# Editing a nanobody against an Acinetobacter DUF2237 protein

The target was a DUF2237 domain-containing protein from Acinetobacter.

Target sequence: MSFHPDPKINRLNVFGEPLASCCFDPITGYFRNGFCHTATTDLGQHTMCAQMTSEFLNFSQKVGNDLITPVPEVGFSGLQPGDFWCICVTRWVEAYQAGQAPPVKIHACHQAVLSYVPLNVLMDYAI

Starting nanobody, numbered sequentially rather than by an antibody scheme: QVQLVESGGGLVQPRGSLRLSCAASGFTSSILLMSWYRQAPGKEREMVSTIFFVFPGTNYSDSVKGRFTISRDNAKNTVYLHMNSLKPEDTAVYYCNALTRGGNPWGQGTQVTVSS

Co-folded model of the target and the binder:
Amino acid sequence: MSFHPDPKINRLNVFGEPLASCCFDPITGYFRNGFCHTATTDLGQHTMCAQMTSEFLNFSQKVGNDLITPVPEVGFSGLQPGDFWCICVTRWVEAYQAGQAPPVKIHACHQAVLSYVPLNVLMDYAI
Amino acid sequence: QVQLVESGGGLVQPRGSLRLSCAASGFTSSILLMSWYRQAPGKEREMVSTIFFVFPGTNYSDSVKGRFTISRDNAKNTVYLHMNSLKPEDTAVYYCNALTRGGNPWGQGTQVTVSS
């Protein structure tokens, strides 16, 4: 199952600039390196750097994307309002559809997001 | 699950037009966006156009801007690709794809051949 003919994944943000860091505390990213980097193995597309809100966290828990409850087995401490996290792009879209989408640190959102969300929509949520 | 069936492919002369259809069935309320991709012999599959269900707007690759138009009929759960000013380099198998909450299904593809 190859979905990427080029194994080199760029590190650019939605503006085509070098991807900014998302957060180091809590340390985030598919690779847990503080950036919303991605790879062909990142099936969830953890490419959006979002700032957690109470609304988004509660909504996410209700729809089966629990970001609140710690999972010590994999070093996940749970998120609080105000935390930044590299979230799955489809989870952001799901929340948007429900009126619960969180703001985004737009310079830390990977260019791959644009296949799922138009830039003008992201700019409306930029912080 | 969502199933996708493409139709409307065929043989067409250069500068001609063609309309492709992609009918979605199953759990269609889960669809967030739909896209057309194409793959020519010996080439990699490439995005052609996307229509967002959740957001207003569409997206096009540079190679098709101004010639192709993506649209949808919500009542029929069908997305269309209106292809105008066709060129031999548009010859490819065209695939429909949906991004859903539960997966990312593909259709089986429909052949478009623009004769020289």
């Amino acid at each position: 199952m190859s979905f990427h003919p080029d194994p080199k994944i760029n590190r650019l943000n939605v503006f085509g600039e070098p991807l900014a860091s998302c957060c180091f505390d809590p340390i985030t990213g598919y690779f847990r390196n503080g950036f919303c980097h991605t790879a062909t193995t990142d099936l969830g597309q953890h490419t959006m750097c979002a700032q957690m809100t109470s609304e988004f966290l509660n909504f996410s828990q209700k729809v089966g994307n629990d970001l609140i409850t710690p999972v010590p087995e994999v070093g996940f401490s749970g998120l609080q309002p105000g935390d930044f996290w590299c979230i799955c792009v489809t989870r952001w879209v799901e929340a948007y559809q429900a009126g619960q989408a969180p703001p985004v640190k737009i310079h830390a959102c990977h260019q791959a997001v644009l296949s799922y969300v138009p830039l003008n929509v992201l700019m409306d949520y930029a912080i | 699950q969502v199933q996708l069936v493409e139709s409307g492919g065929g043989l067409v002369q250069p500068r001609g037009s063609l309309r492709l259809s992609c009918a979605a069935s199953g759990f269609t309320s889960s669809i967030l966006l739909m896209s057309w991709y194409r793959q020519a012999p010996g080439k990699e599959r490439e995005m052609v156009s996307t229509i967002f269900f959740v957001f207003p707007g569409t997206n096009y690759s540079d190679s098709v801007k101004g010639r192709f138009t993506i649209s949808r009929d919500n009542a029929k759960n069908t997305v269309y690709l209106h292809m105008n000013s066709l060129k031999p380099e548009d010859t490819a198998v065209y695939y429909c794809n949906a991004l859903t909450r539960g997966g990312n299904p593909w259709g089986q593809g429909t052949q478009v051949t623009v004769s020289s």

All structures and binding outcomes here are computer predictions, not measurements.

## 1. F55V

This edit replaced an aromatic ring in the binder's CDR2 with a small, branched side chain. The model could not place the starting nanobody reliably, so F55 had no assignable contacts. The variant scored below the parent sequence and was dropped. Its placement was also uncertain, leaving no structural explanation.

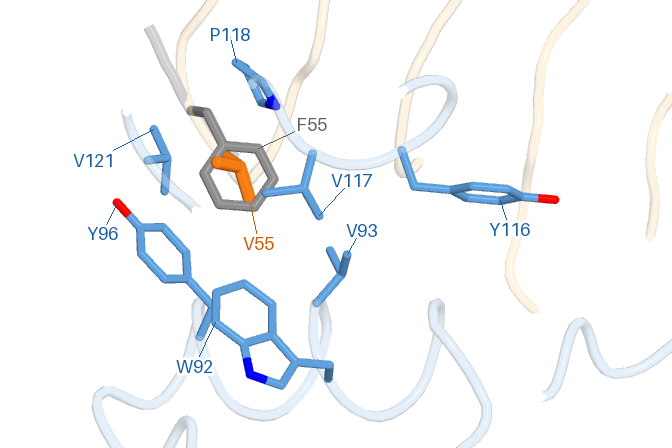
F55V near target V93, Y96 and P118, with the old side chain gray, the new one orange and target residues blue. In every panel, a dashed line is a polar contact in that particular model; the text counts only contacts that most of the models share.

## 2. L32V

In CDR1, binder L32, whose partners were likewise unknown, was shortened by one carbon. The result was a predicted loss. With no dependable binding mode for either sequence, the cause remained unclear.

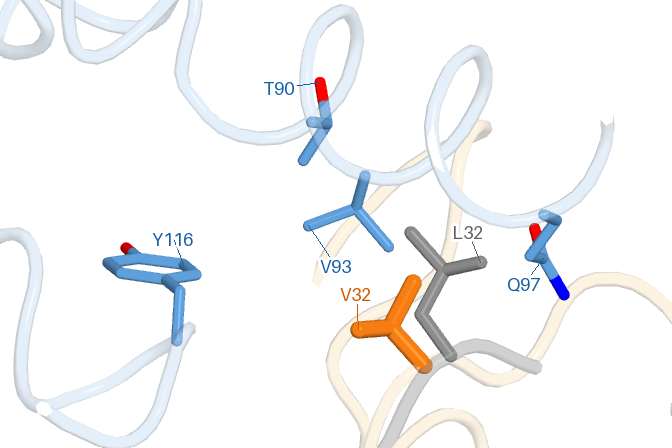
L32V near target T90, V93, Q97 and Y116.

## 3. F55L

Binder F55, still without defined contacts, became leucine, which is hydrophobic but lacks a ring. This variant was predicted to bind more weakly than the parent sequence. Its position on the target stayed unresolved.

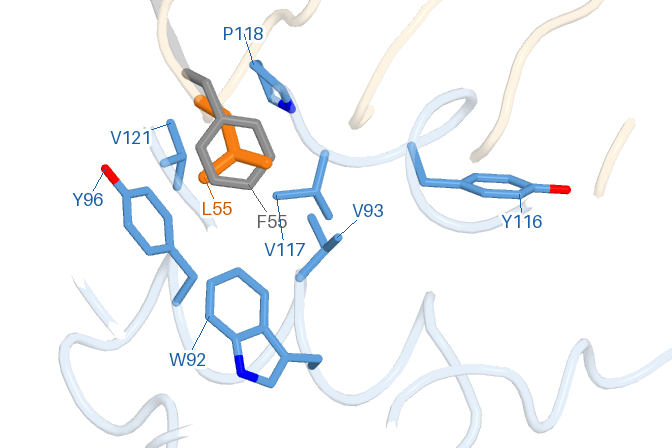
F55L beside target V93, Y96, V117 and P118.

## 4. P56W

The neighboring CDR2 proline, also with no established partner, became a bulky tryptophan. The edit was predicted to be damaging, and no reliable complex emerged. Proline restricts the backbone, so its removal may have loosened the loop, though no contacts supported that idea.

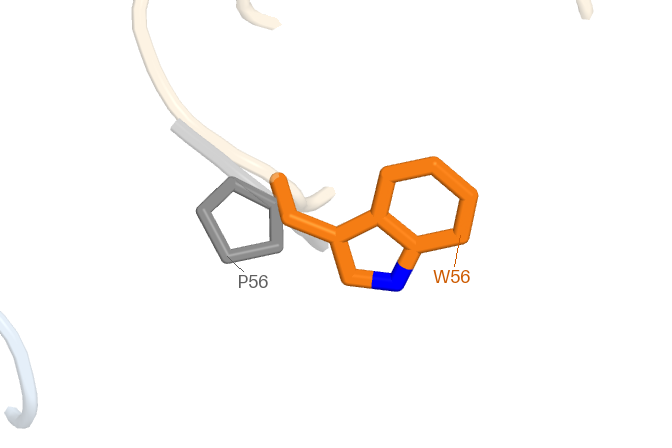
P56W, with no target residue close enough to be drawn.

## 5. T58S

This edit removed a methyl group from binder T58 in CDR2 while keeping the hydroxyl. The threonine had no known target contacts. The variant scored above the starting design and became the parent sequence.

The model could now place the nanobody with confidence, yet S58 made no consistent contact with the target. Any benefit was probably indirect, perhaps through the conformations open to CDR2.

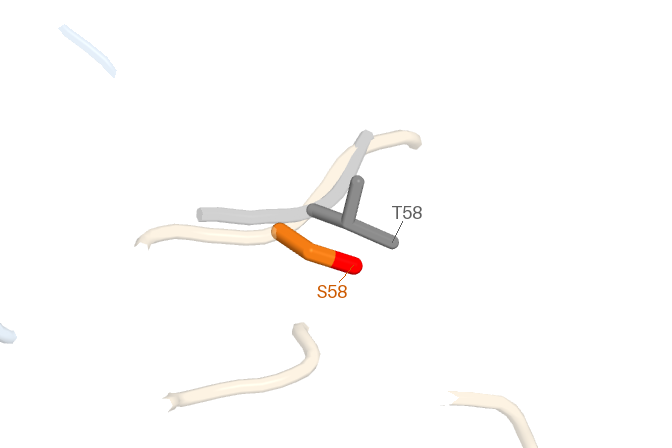
T58S, with no target residue within drawing distance.

## 6. N59W

Binder N59 in CDR2 formed a hydrogen bond with the backbone of target L114. Replacing it with tryptophan brought a predicted gain, and the edit was carried forward with T58S.

W59 lay against target L114 and S115, in a short helical stretch. Its broad indole ring probably buried enough surface to outweigh the lost hydrogen bond. Other contacts shifted too: binder L32 reached target E94 and Q97, and binder M47 met target S115. Meanwhile, binder V54 and F55 lost touch with target V93, and F55 also left target W92.

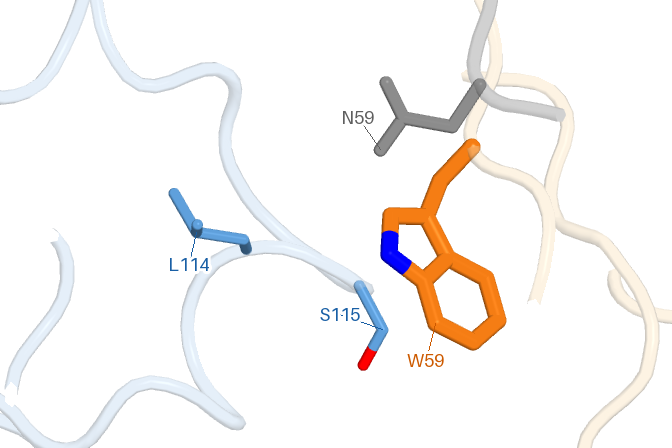
N59W beside target L114 and S115.

## 7. F52I

The ring of binder F52 in CDR2 rested against target S115, Y116 and P118. Substituting isoleucine was expected to reduce affinity sharply. The variant no longer had a dependable binding mode. Aromatic rings fit well against tyrosine and proline, and a smaller, branched side chain probably could not cover the same surface.

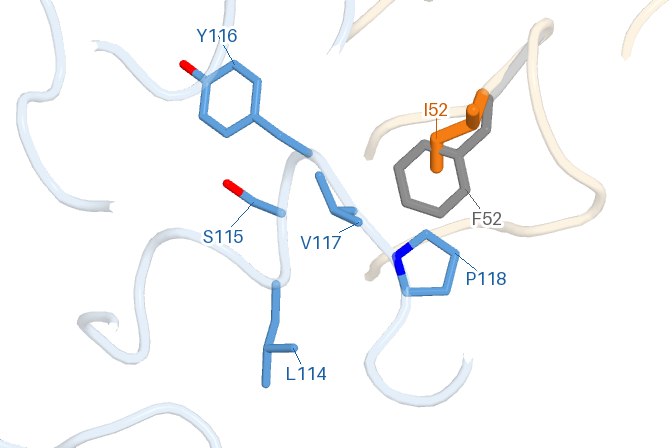
F52I laid onto the parent sequence's pose, near target S115, Y116 and P118.

## 8. F55L

Leucine was tried at binder position 55 again, now alongside S58 and W59. In this parent sequence, F55 touched target Y96, V117, P118 and V121. The predicted loss was large, and the model could not settle on a complex.

These target residues formed a hydrophobic patch where helix and loop met. Leucine's nonpolar character was evidently insufficient, suggesting that the ring's size and flat shape mattered.

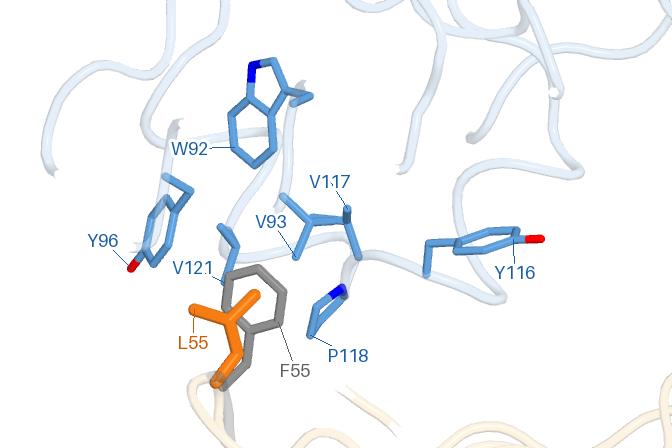
F55L superimposed on the parent sequence's pose, among target Y96, V117, P118 and V121.

## 9. F55N

Binder F55, on that same patch, was next changed to asparagine. This variant scored far below the parent sequence and could not be placed reliably. An amide would cover less surface than the ring, and would likely give up hydrogen bonds to water with little compensation.

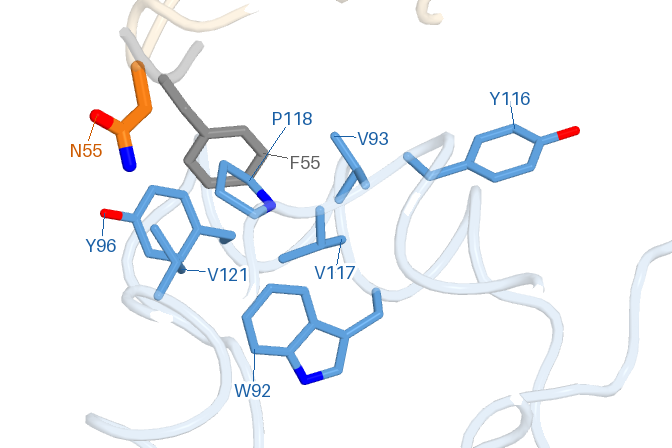
F55N overlaid on the parent sequence's pose, near target Y96, V117, P118 and V121.

## 10. L99F

In CDR3, binder L99 contacted T90 and V93 on a target helix. A change to phenylalanine was predicted to be tolerated, with essentially no difference, and the parent sequence was retained.

F99 touched target T90 but not V93. Binder F55 picked up target V93, while binder M47 lost target S115. The extra bulk seemed to trade contacts without improving the overall fit.

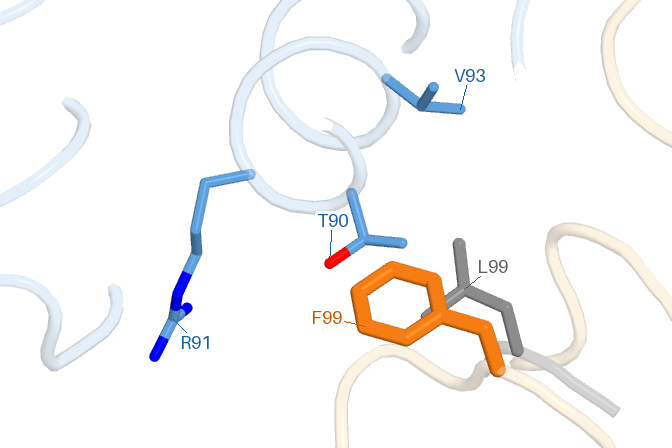
L99F beside target T90, R91 and V93.

## 11. L99I

Binder L99, still against target T90 and V93, became isoleucine, an isomer that branches closer to the backbone. The variant was predicted to bind much more tightly and became the parent sequence, carrying T58S, N59W and L99I.

I99 contacted only target T90, while binder V54 and F55 both regained target V93. The different branching may have let CDR2 settle closer to the helix. Giving up V93 at position 99 could not be the whole explanation, since phenylalanine had done that too. Unlike phenylalanine, isoleucine also brought back the V54 contact and preserved that between binder M47 and target S115.

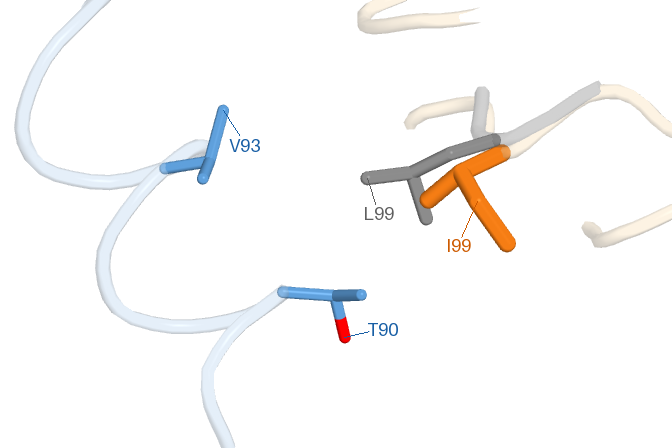
L99I beside target T90 and V93.

## 12. L32F

Binder L32 lay along the target helix at V93, E94 and Q97. Enlarging it to phenylalanine was predicted to be strongly damaging.

F32 reached the same residues, but the hydrogen bond from binder R101 in CDR3 to target Q97 disappeared. The ring may have crowded that part of the interface. Valine had also scored lower, albeit in a design without a reliable placement, so leucine's intermediate size may have suited the site.

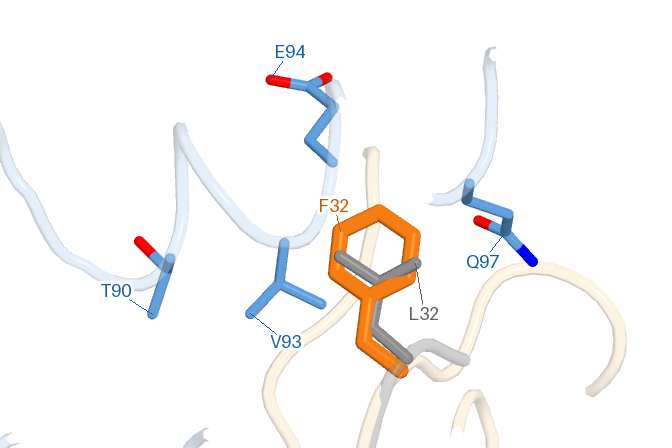
L32F against target V93, E94 and Q97.

## 13. F55E

Binder F55 now touched target V93 as well as Y96, V117, P118 and V121. Glutamate in its place was expected to reduce affinity greatly, and the binding mode became uncertain. Burying a negative charge in this nonpolar patch would be costly. Like the other replacements here, glutamate also lacked the ring that appeared to fill it.

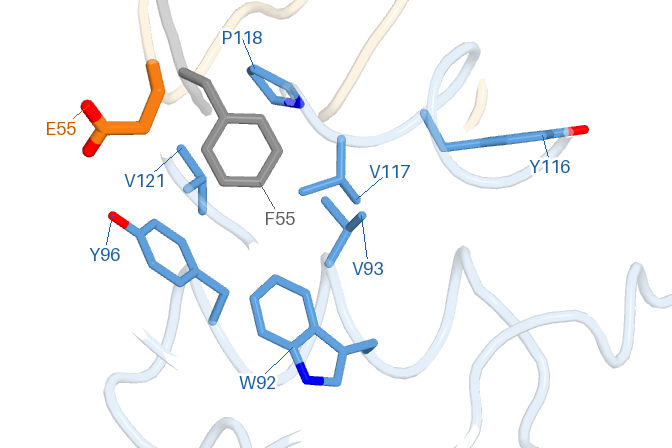
F55E laid onto the parent sequence's pose, among target V93, Y96, V117, P118 and V121.

## 14. W59S

Binder W59, which covered target L114 and S115, was cut back to serine. A large predicted loss followed.

S59 had no consistent target contact. Binder L32 also lost target E94, binder M47 lost target Y116, and binder T50 lost its hydrogen bond to the backbone of target S115. These wider changes suggested that the tryptophan helped hold the whole nanobody in position.

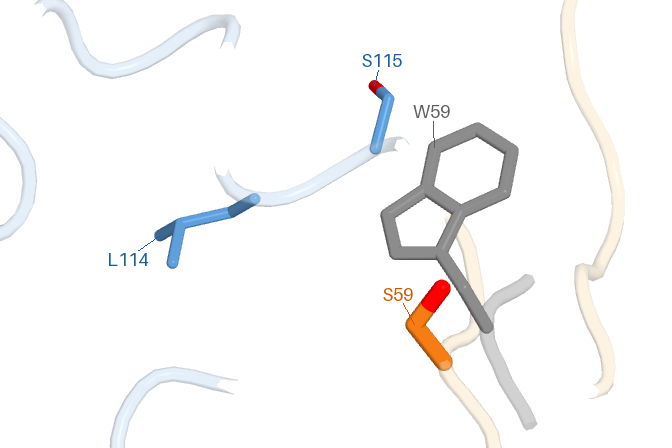
W59S near target L114 and S115.

## 15. T50D

Binder T50 in CDR2, which hydrogen-bonded to the backbone of target S115, became aspartate. The variant was predicted to bind far more weakly, with no trustworthy placement.

Threonine's hydroxyl can donate a hydrogen bond, whereas charged aspartate can only accept one. If the partner was the backbone carbonyl, the edit would have replaced a bond with repulsion, while also bringing a charge into the interface.

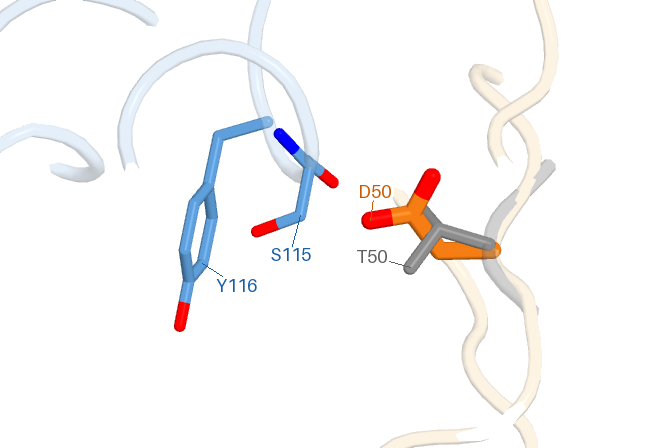
T50D superimposed on the parent sequence's pose, next to target S115 and Y116.

## 16. W59Y

This edit exchanged the indole of binder W59, against target L114 and S115, for tyrosine's single ring. The variant scored far below the parent sequence, and the model could not dock it with confidence.

Aromatic character alone was apparently not enough. Tryptophan had outscored asparagine, serine and tyrosine, pointing to its particular breadth and shape. Size could not explain everything, since the smaller asparagine had allowed a well-defined complex in an earlier background.

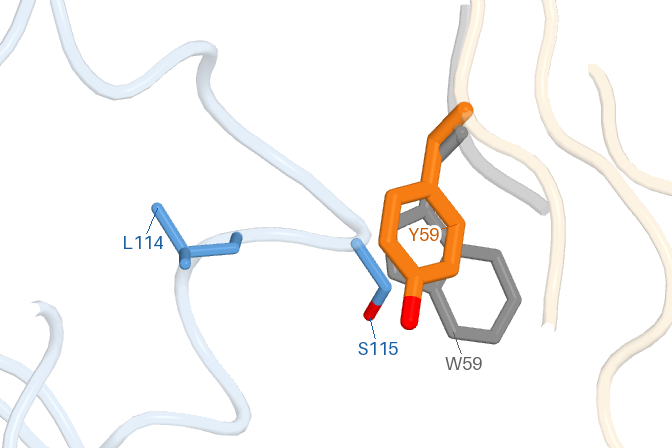
W59Y beside target L114 and S115.

## 17. F52Q

Binder F52, against target S115, Y116 and P118, was replaced with polar, flexible glutamine. The edit was predicted to be severely damaging and left the complex poorly defined. Since hydrophobic isoleucine had also fared badly, the likeliest shared cause was removal of the flat ring.

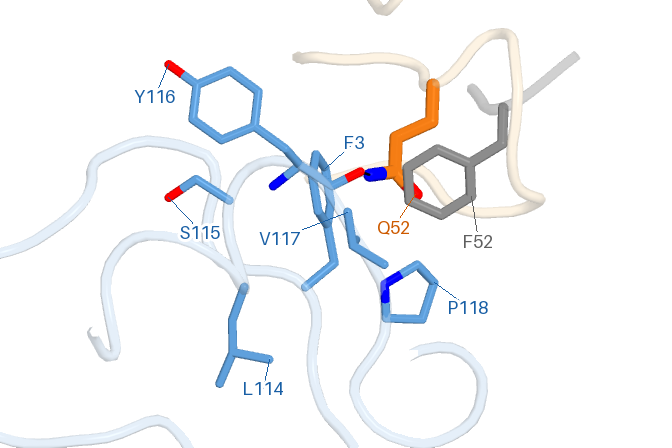
F52Q near target S115, Y116, V117 and P118.

## The best design and what the target favors

The best design combined T58S, N59W and L99I. It scored far above the starting nanobody and had a confidently modelled interface.

Final sequence: QVQLVESGGGLVQPRGSLRLSCAASGFTSSILLMSWYRQAPGKEREMVSTIFFVFPGSWYSDSVKGRFTISRDNAKNTVYLHMNSLKPEDTAVYYCNAITRGGNPWGQGTQVTVSS

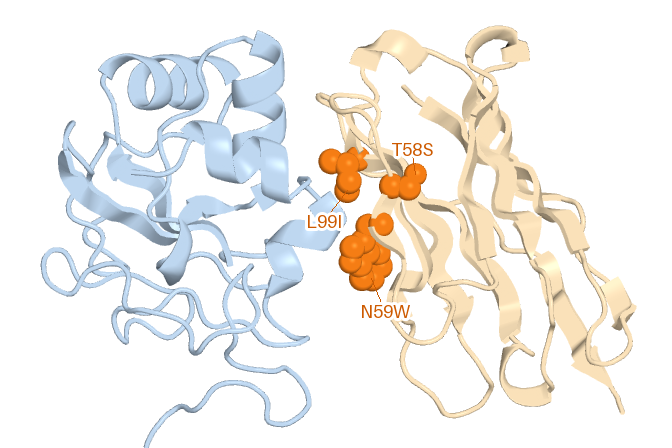
The whole final complex, with the target pale blue, the binder pale orange and side chains that differ from the start as orange spheres.

The predictions favored a largely hydrophobic binder surface spanning the target's T90–Q97 helix and its L114–V121 stretch. CDR2 supplied the key aromatic residues: F52 against target S115, Y116 and P118; F55 against target V93, Y96, V117, P118 and V121; and W59 over target L114 and S115. Binder T50 added a neutral hydrogen bond to the target S115 backbone, and serine was preferred to threonine at binder position 58 despite making no consistent contact.

Along the helix, the model preferred medium-sized aliphatic side chains, with binder L32 against target V93, E94 and Q97 and binder I99 against target T90. Other binder contacts were never edited directly, so their importance remained untested: L33 with target Y116, M47 with target S115 and Y116, V54 with target V93, Y96 and Q97, the R101 hydrogen bond to target Q97, and a salt bridge from framework E44 to target K8.

The predictions argued against smaller or polar replacements for the CDR2 aromatics, negative charge at binder positions 50 and 55, and extra bulk at position 32. They favored a close match of shape at each site, down to the choice between leucine and isoleucine.